# Nanobody mutations at an interface with HypA

The target is the hydrogenase maturation factor HypA from Verrucomicrobiota.

Target sequence: MHEVGIMESALAAISQQAGTHGATRVARIVLRIGALSGVDVEALRFAYDALTPGTIAADAVLEIQSVPARAHCGQCDTDFGATGGFILTCPRCRAFSSDIRAGRELDIARLEFPVLP

Starting nanobody, numbered sequentially along the chain: QVQLVETGGGLVQPGGSLRLSCTASGFTSGYGLSHWVRQAPGKGLEWLSGIFENSGRTFYADSVKGRFTISRDNAKNTLYLQMNSLQPDDTAVYFCAKLVFPGFGDLKEYWGQGTQVTVSS

Folding the sequences together gives this model.
Amino acid sequence: MHEVGIMESALAAISQQAGTHGATRVARIVLRIGALSGVDVEALRFAYDALTPGTIAADAVLEIQSVPARAHCGQCDTDFGATGGFILTCPRCRAFSSDIRAGRELDIARLEFPVLP
Amino acid sequence: QVQLVETGGGLVQPGGSLRLSCTASGFTSGYGLSHWVRQAPGKGLEWLSGIFENSGRTFYADSVKGRFTISRDNAKNTLYLQMNSLQPDDTAVYFCAKLVFPGFGDLKEYWGQGTQVTVSS
Repeated sequence: MHEVGIMESALAAISQQAGTHGATRVARIVLRIGALSGVDVEALRFAYDALTPGTIAADAVLEIQSVPARAHCGQCDTDFGATGGFILTCPRCRAFSSDIRAGRELDIARLEFPVLP
Repeated sequence: QVQLVETGGGLVQPGGSLRLSCTASGFTSGYGLSHWVRQAPGKGLEWLSGIFENSGRTFYADSVKGRFTISRDNAKNTLYLQMNSLQPDDTAVYFCAKLVFPGFGDLKEYWGQGTQVTVSS
């Protein structure tokens, strides 16, 4: 399952970032998952539940922020989003836009660490 | 090394059909988006159709919906565009492209060199 590999990479990045801050546990993980990634959020949650036992993330709350695709039309000087699916054609002038403003995310938005004595 | 190669372009009469192929090489099974884009003479790029590699969900621009069909053959690592009811304004260079997510926080974009489609009497 491709989402297992994505989650393995994410957990490695989380562990490295936590180590930089001297943390031994993580309380909350916030990921941004863009619509253009094609990642199945439910599969990603399943991978998370399978991979986190025995790690610094074992008790962390996973929050996934799904980010819809948005592009900017240079001809109309306005942003547009997908209507009824994934479409990168300006609804006003019908031009294709390669100026993607959202939807390519596959990253850590935020980590929260527990308060330690 | 990763390479996308389009084939199947050529000259066709109005009302005719063509099937374009895009073969990927140097490439493990991709996760992400495969899509077709065209550029008519003197015009900008026009997005035509896309398919997500994992789900197989397909999407089409209104200009080609009902006439064009995107599909793939994973065994051959090949993306297809079946084009029916071609008209002179479908004349363009047709490109395939892939957005690939090799790992978390990483994104690669690949384009083919294009194949010419000419619709003329």

All structures and mutation effects described here come from computation, not from laboratory measurement.

## Leu33Tyr

What happens when the binder's CDR1 takes the mutation Leu33Tyr?

Prediction: The modelled interaction gets weaker than in the starting design, which remains the reference. Leu33 rests against target Phe86. Tyrosine may be too bulky here, but the candidate has no reliable placement on HypA to confirm this.

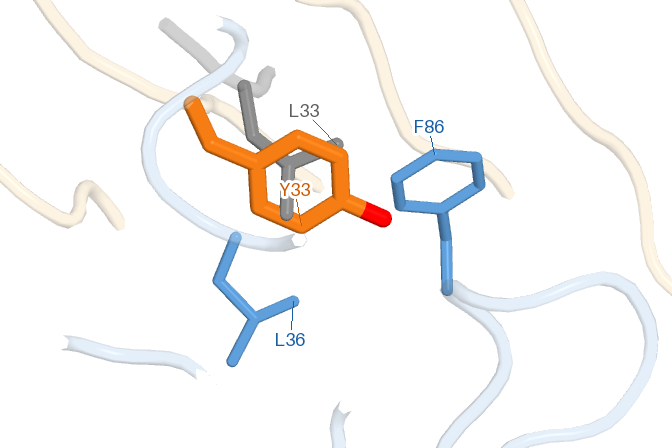
Leu33Tyr beside target Leu36 and Phe86, with the old side chain gray, the new one orange and target residues blue. Only one of the repeated predictions is pictured each time, with dashes for its possible hydrogen bonds; some don't hold up in repeat predictions, and the text doesn't count them.

## Tyr31Glu and Gly103Trp

How does the binder fare with Tyr31Glu in CDR1 and Gly103Trp in CDR3?

Prediction: The pair brings a predicted loss. Tyr31 contacts target His2, Ile6 and Val39, while Gly103 grazes target Ser9 and Leu106. The new arrangement is uncertain. Either a charge beside nonpolar residues or a large ring in place of glycine could be responsible.

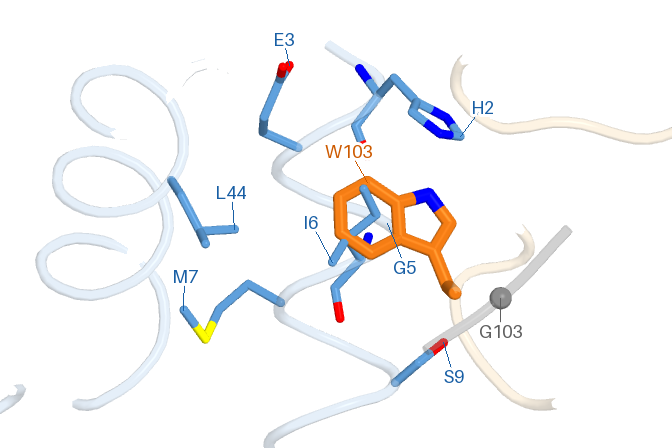
Gly103Trp laid onto the reference pose, near target Ile6, Met7 and Ser9.

## Phe59Tyr and Phe104Thr

What follows from combining Phe59Tyr in CDR2 with Phe104Thr in CDR3?

Prediction: Predicted affinity decreases sharply. Phe59 lies against target Gly85 and Phe86. Phe104 spans Ser9 and Ala10 on a target helix and Leu106, Asp107 and Ile108 on a target strand. Threonine probably cannot fill that space, although the mutations are not separated and their new contacts are unresolved.

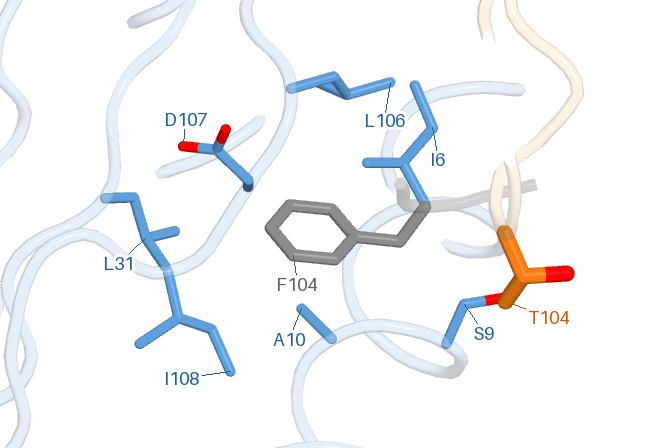
Phe104Thr laid onto the reference pose, among target Ser9, Ala10, Leu106 and Ile108.

## Phe52Asn

What does Phe52Asn do in CDR2?

Prediction: The modelled interaction weakens. The Phe52 ring meets target Leu36, Gly38 and Phe86, a largely nonpolar patch. A small polar amide presumably covers it less well, though the candidate cannot be positioned with confidence.

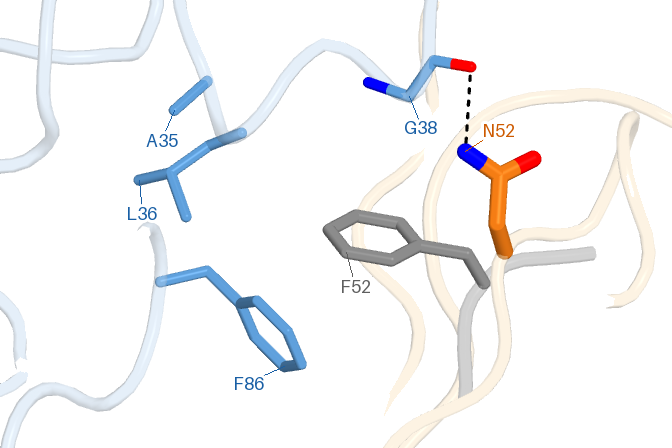
Phe52Asn beside target Leu36, Gly38 and Phe86.

## Leu33Val

How does the smaller side chain of Leu33Val compare in CDR1?

Prediction: Predicted affinity is about the same, so the reference keeps Leu33. Valine preserves the contact with target Phe86. Elsewhere, binder Tyr31 and Gly32 gain hydrogen bonds to the backbone of target His2 and Ser37, respectively, and binder Phe101 reaches target Arg104, without net benefit. Taken with Leu33Tyr, this suggests a preference for modest aliphatic side chains.

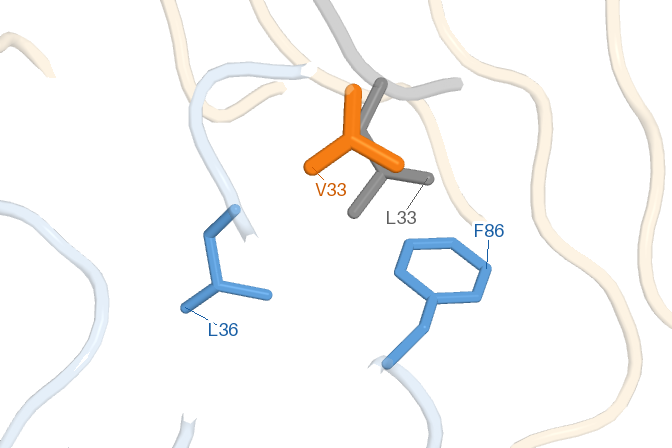
Leu33Val next to target Leu36 and Phe86.

## Asn54Tyr

What is the effect of placing a ring in CDR2 through Asn54Tyr?

Prediction: There is a predicted loss. Asn54 forms a hydrogen bond to the backbone of target Gly38. The much longer tyrosine is unlikely to reproduce that geometry, but its actual contacts remain uncertain.

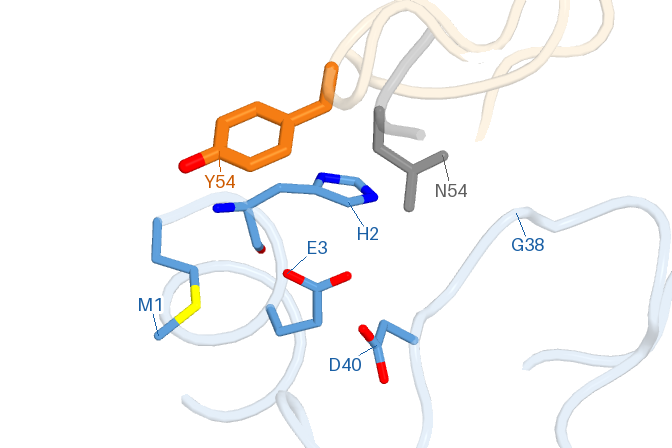
Asn54Tyr near target His2, Glu3 and Gly38.

## Phe52Trp and Phe59Ile

How does CDR2 respond to Phe52Trp together with Phe59Ile?

Prediction: Predicted affinity decreases. Both original rings touch target Phe86, and the candidate yields no dependable complex. Since both replacements are hydrophobic, shape seems to matter here, though either mutation could account for the loss.

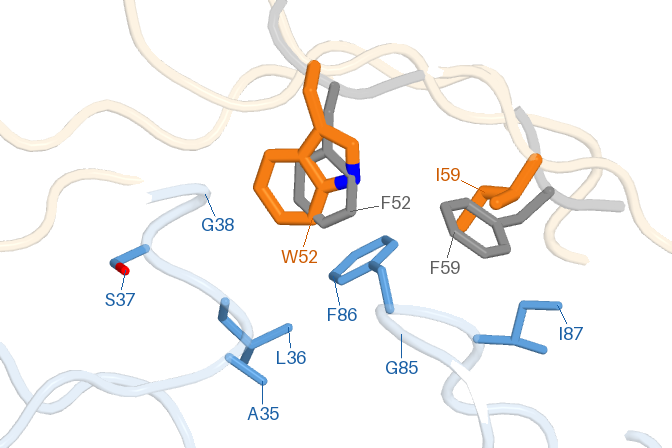
Phe52Trp and Phe59Ile with target Leu36, Gly38, Gly85 and Phe86.

## Phe52Leu

What happens with Phe52Leu alone?

Prediction: The modelled interaction gets weaker. Leucine is nonpolar but lacks the flat face that Phe52 presents to target Leu36, Gly38 and Phe86. Its placement is unclear, yet losses with both leucine and asparagine suggest that the ring itself is useful.

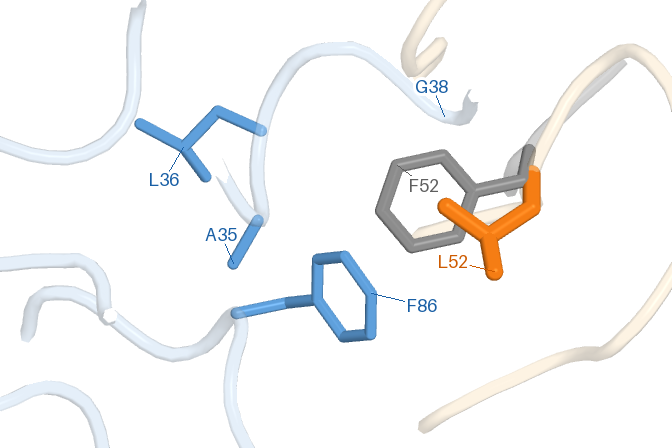
Phe52Leu beside target Ala35, Leu36, Gly38 and Phe86.

## Phe104Val

How does Phe104Val in CDR3 compare with the reference?

Prediction: The predicted loss is large. No trustworthy pose emerges, but valine is probably too short to bridge the target's helix and strand as Phe104 does. This single mutation also makes Phe104Thr a plausible cause of the earlier paired loss.

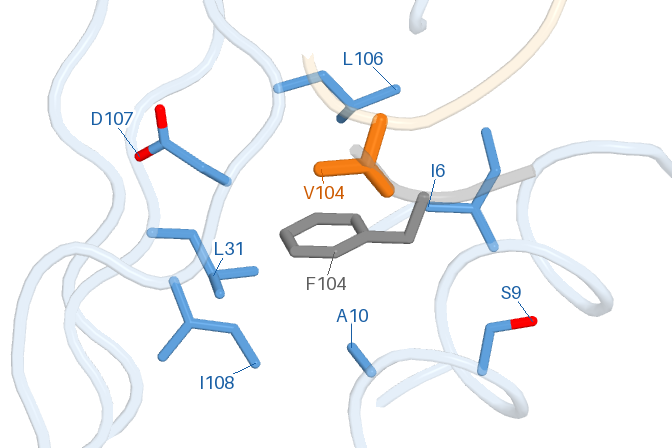
Phe104Val among target Ser9, Ala10, Leu106 and Ile108.

## Tyr31His

What does exchanging rings through Tyr31His do in CDR1?

Prediction: The modelled interaction is essentially unchanged, and Tyr31 stays. Histidine retains the contacts with target His2, Ile6 and Val39 and adds target Gly38. A different polar ring can apparently do the same job.

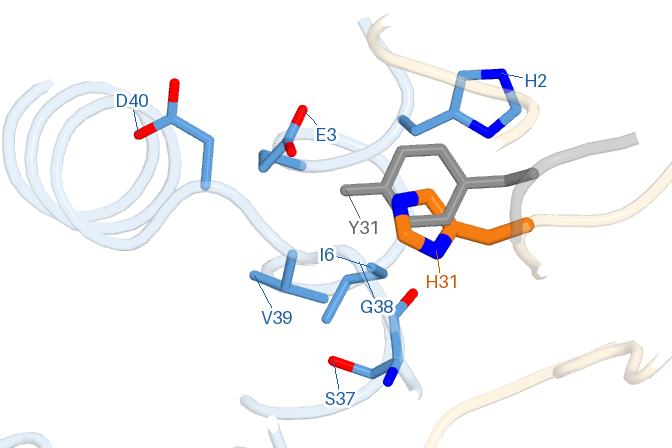
Tyr31His near target His2, Ile6, Gly38 and Val39.

## Leu107Ala

What comes of trimming a CDR3 side chain with Leu107Ala?

Prediction: Predicted affinity increases, and this candidate becomes the reference. Leu107 presses against target Arg104, whereas alanine only brushes it. Binder Leu99 and Phe101 now contact that arginine, so removing bulk may let the rest of the loop settle around it.

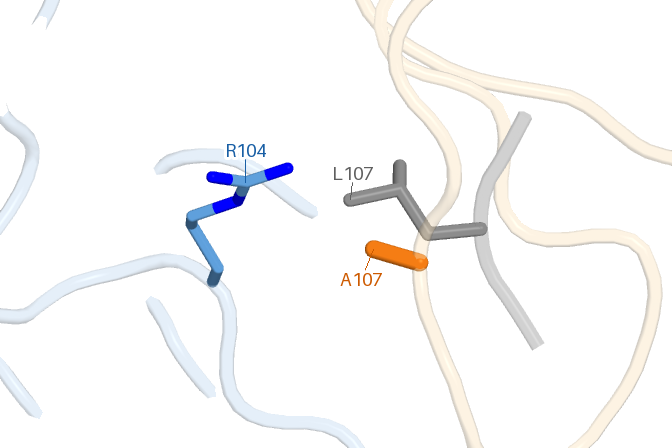
Leu107Ala beside target Arg104.

## Tyr31Thr and Ala107Asp

How does this reference respond to Tyr31Thr plus Ala107Asp?

Prediction: The modelled interaction becomes much weaker. Threonine removes the ring that meets target His2, Ile6 and Val39, and aspartate adds charge where alanine skims target Arg104. A nearby arginine does not guarantee a useful salt bridge. With the complex unresolved, the loss cannot be assigned to either mutation.

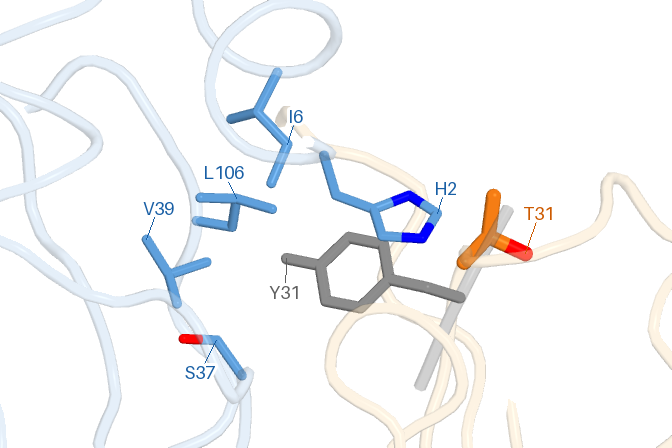
Tyr31Thr near target His2, Ile6 and Val39.

## Arg57Phe and Phe104Tyr

What results from Arg57Phe in CDR2 alongside Phe104Tyr in CDR3?

Prediction: Predicted affinity decreases steeply. Arg57 has only marginal contact with target Phe86, while Phe104 occupies a site that includes target Ala10, Leu31, Leu106 and Ile108. Burying a hydroxyl there could be costly, but the new geometry is uncertain and Arg57Phe may contribute.

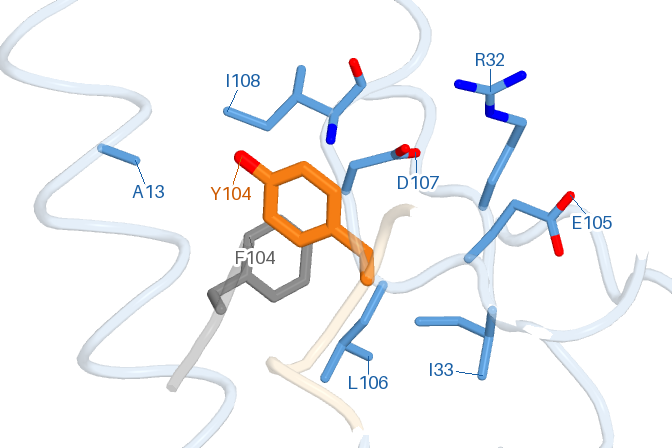
Phe104Tyr laid onto the reference pose, near target Ala13, Leu106 and Ile108.

## Glu109Asp

Does shortening an acidic CDR3 side chain with Glu109Asp matter?

Prediction: It gives a predicted gain and is carried into the reference. Glu109 lightly touches target Arg104, and aspartate makes similarly faint contact with target Ser98 and Arg104. Binder Leu99 meanwhile loses its packing against that arginine. These contacts do not explain the gain.

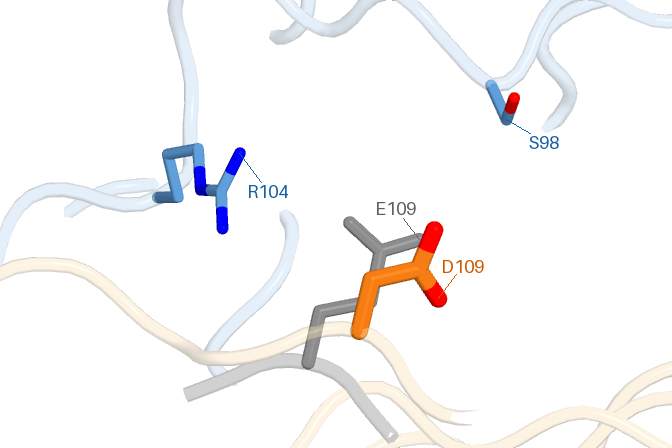
Glu109Asp with target Ser98 and Arg104.

## Phe101Thr

What does Phe101Thr change in CDR3?

Prediction: A large predicted loss follows. Phe101 contacts target Leu36, Ser37, Arg104 and Leu106, of which threonine keeps only Leu106, while its backbone gains a hydrogen bond to target His2. Binder Ala107 also trades a backbone hydrogen bond to target Arg104 for packing. The new contacts apparently cannot replace the ring's broad coverage.

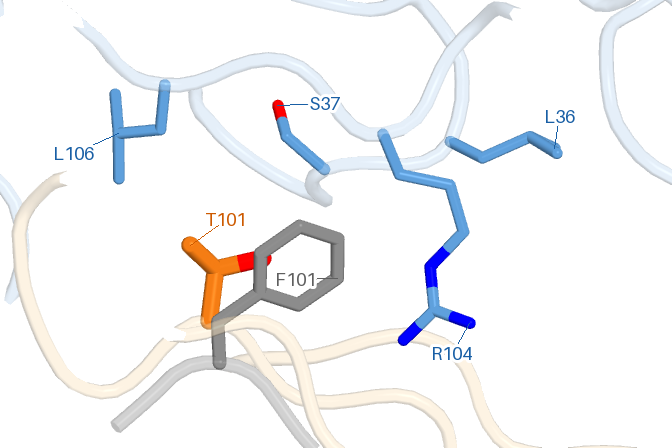
Phe101Thr among target Leu36, Ser37, Arg104 and Leu106.

## Phe59Tyr and Phe101Tyr

What happens when Phe59Tyr and Phe101Tyr each add a hydroxyl to the binder?

Prediction: The modelled interaction gets stronger, and both mutations enter the reference. Tyr59 stays against target Phe86. Tyr101 keeps target Ser37, Arg104 and Leu106, gives up Leu36 and forms a hydrogen bond to the Arg104 backbone. Binder Tyr31 loses its packing with target His2. The new hydrogen bond is a plausible source of the gain, but neither mutation is tested alone.

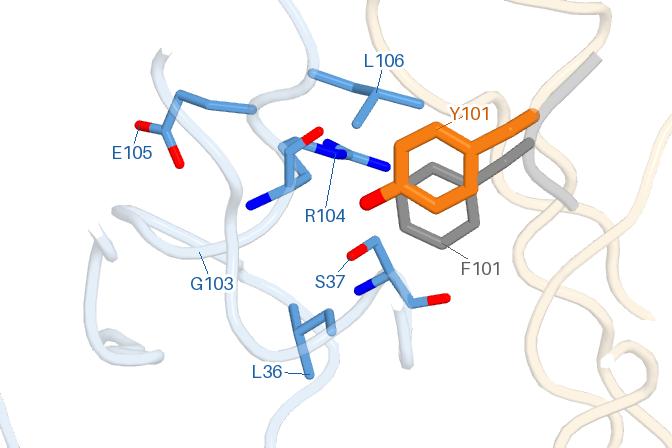
Phe101Tyr beside target Ser37, Arg104 and Leu106.

## Tyr101Asn and Phe104Tyr

How does CDR3 fare with both Tyr101Asn and Phe104Tyr?

Prediction: Predicted affinity decreases greatly. Asparagine removes the ring lying along target Ser37, Arg104 and Leu106, together with its hydrogen-bonding hydroxyl. Tyr104 adds a polar group to the ring that sits between the target's helix and strand. Either could be damaging, and no reliable structure distinguishes them.

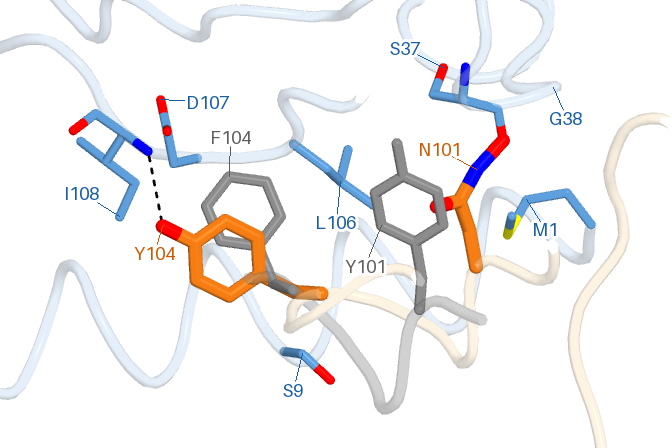
Tyr101Asn and Phe104Tyr with target Ser9, Ser37, Leu106 and Ile108.

## Leu99Phe

What is the effect of enlarging a CDR3 side chain with Leu99Phe?

Prediction: The result is a predicted loss, so Leu99 stays. Phenylalanine keeps leucine's contact with target Leu36 and adds target Ile100, while binder Asp109 gains a salt bridge with target Arg104. These added contacts leave the loss unexplained.

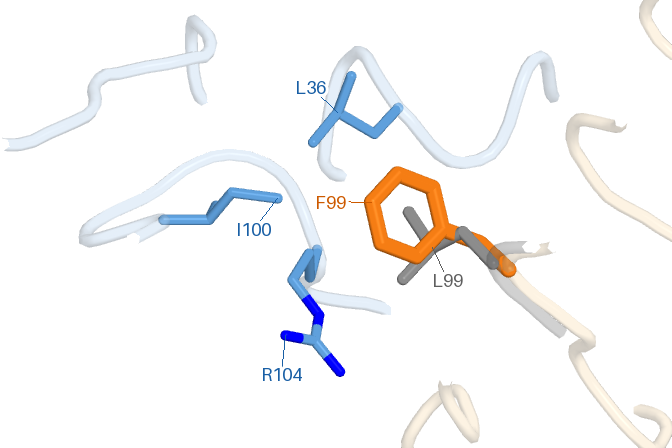
Leu99Phe near target Leu36, Ile100 and Arg104.

## The resulting design

The best design overall carries Phe59Tyr, Phe101Tyr, Leu107Ala and Glu109Asp. It shows a large predicted gain over the start, and its interface is modelled with moderate confidence.

Final sequence: QVQLVETGGGLVQPGGSLRLSCTASGFTSGYGLSHWVRQAPGKGLEWLSGIFENSGRTYYADSVKGRFTISRDNAKNTLYLQMNSLQPDDTAVYFCAKLVYPGFGDAKDYWGQGTQVTVSS

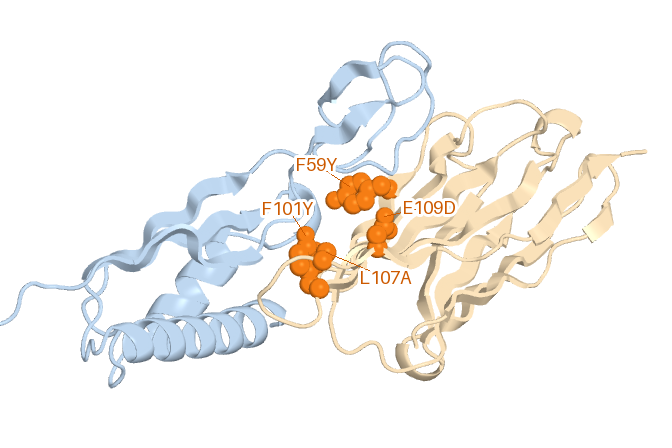
The final complex, with HypA pale blue, the nanobody pale orange and side chains that differ from the start as orange spheres.

## What HypA wants from a binder

The predictions favor aromatic anchors in CDR3. Binder Phe104 bridges the target helix at Ser9 and Ala10 and the strand from Leu106 to Ile108, while binder Gly105 makes a backbone hydrogen bond with target Leu106. Position 101 suits a ring, with tyrosine also able to bond to the backbone of target Arg104. Near that arginine, alanine is favored over leucine at binder position 107, and aspartate over glutamate at 109.

Around target Phe86, the favored binder has Phe52, leucine or valine at 33, and phenylalanine or tyrosine at 59. It also keeps Asn54 for the backbone of target Gly38, and tyrosine or histidine at 31 beside target Ile6. Binder His35, Val37, Leu45, Trp47 and Trp111 surround target Phe96 in the model, though no mutation tests them.

The predictions argue against small replacements for the binder's rings at 52, 101 and 104, and against bulky rings at 33, 54 and 99. Tyrosine at 104 also looks risky, although it appears only alongside other mutations.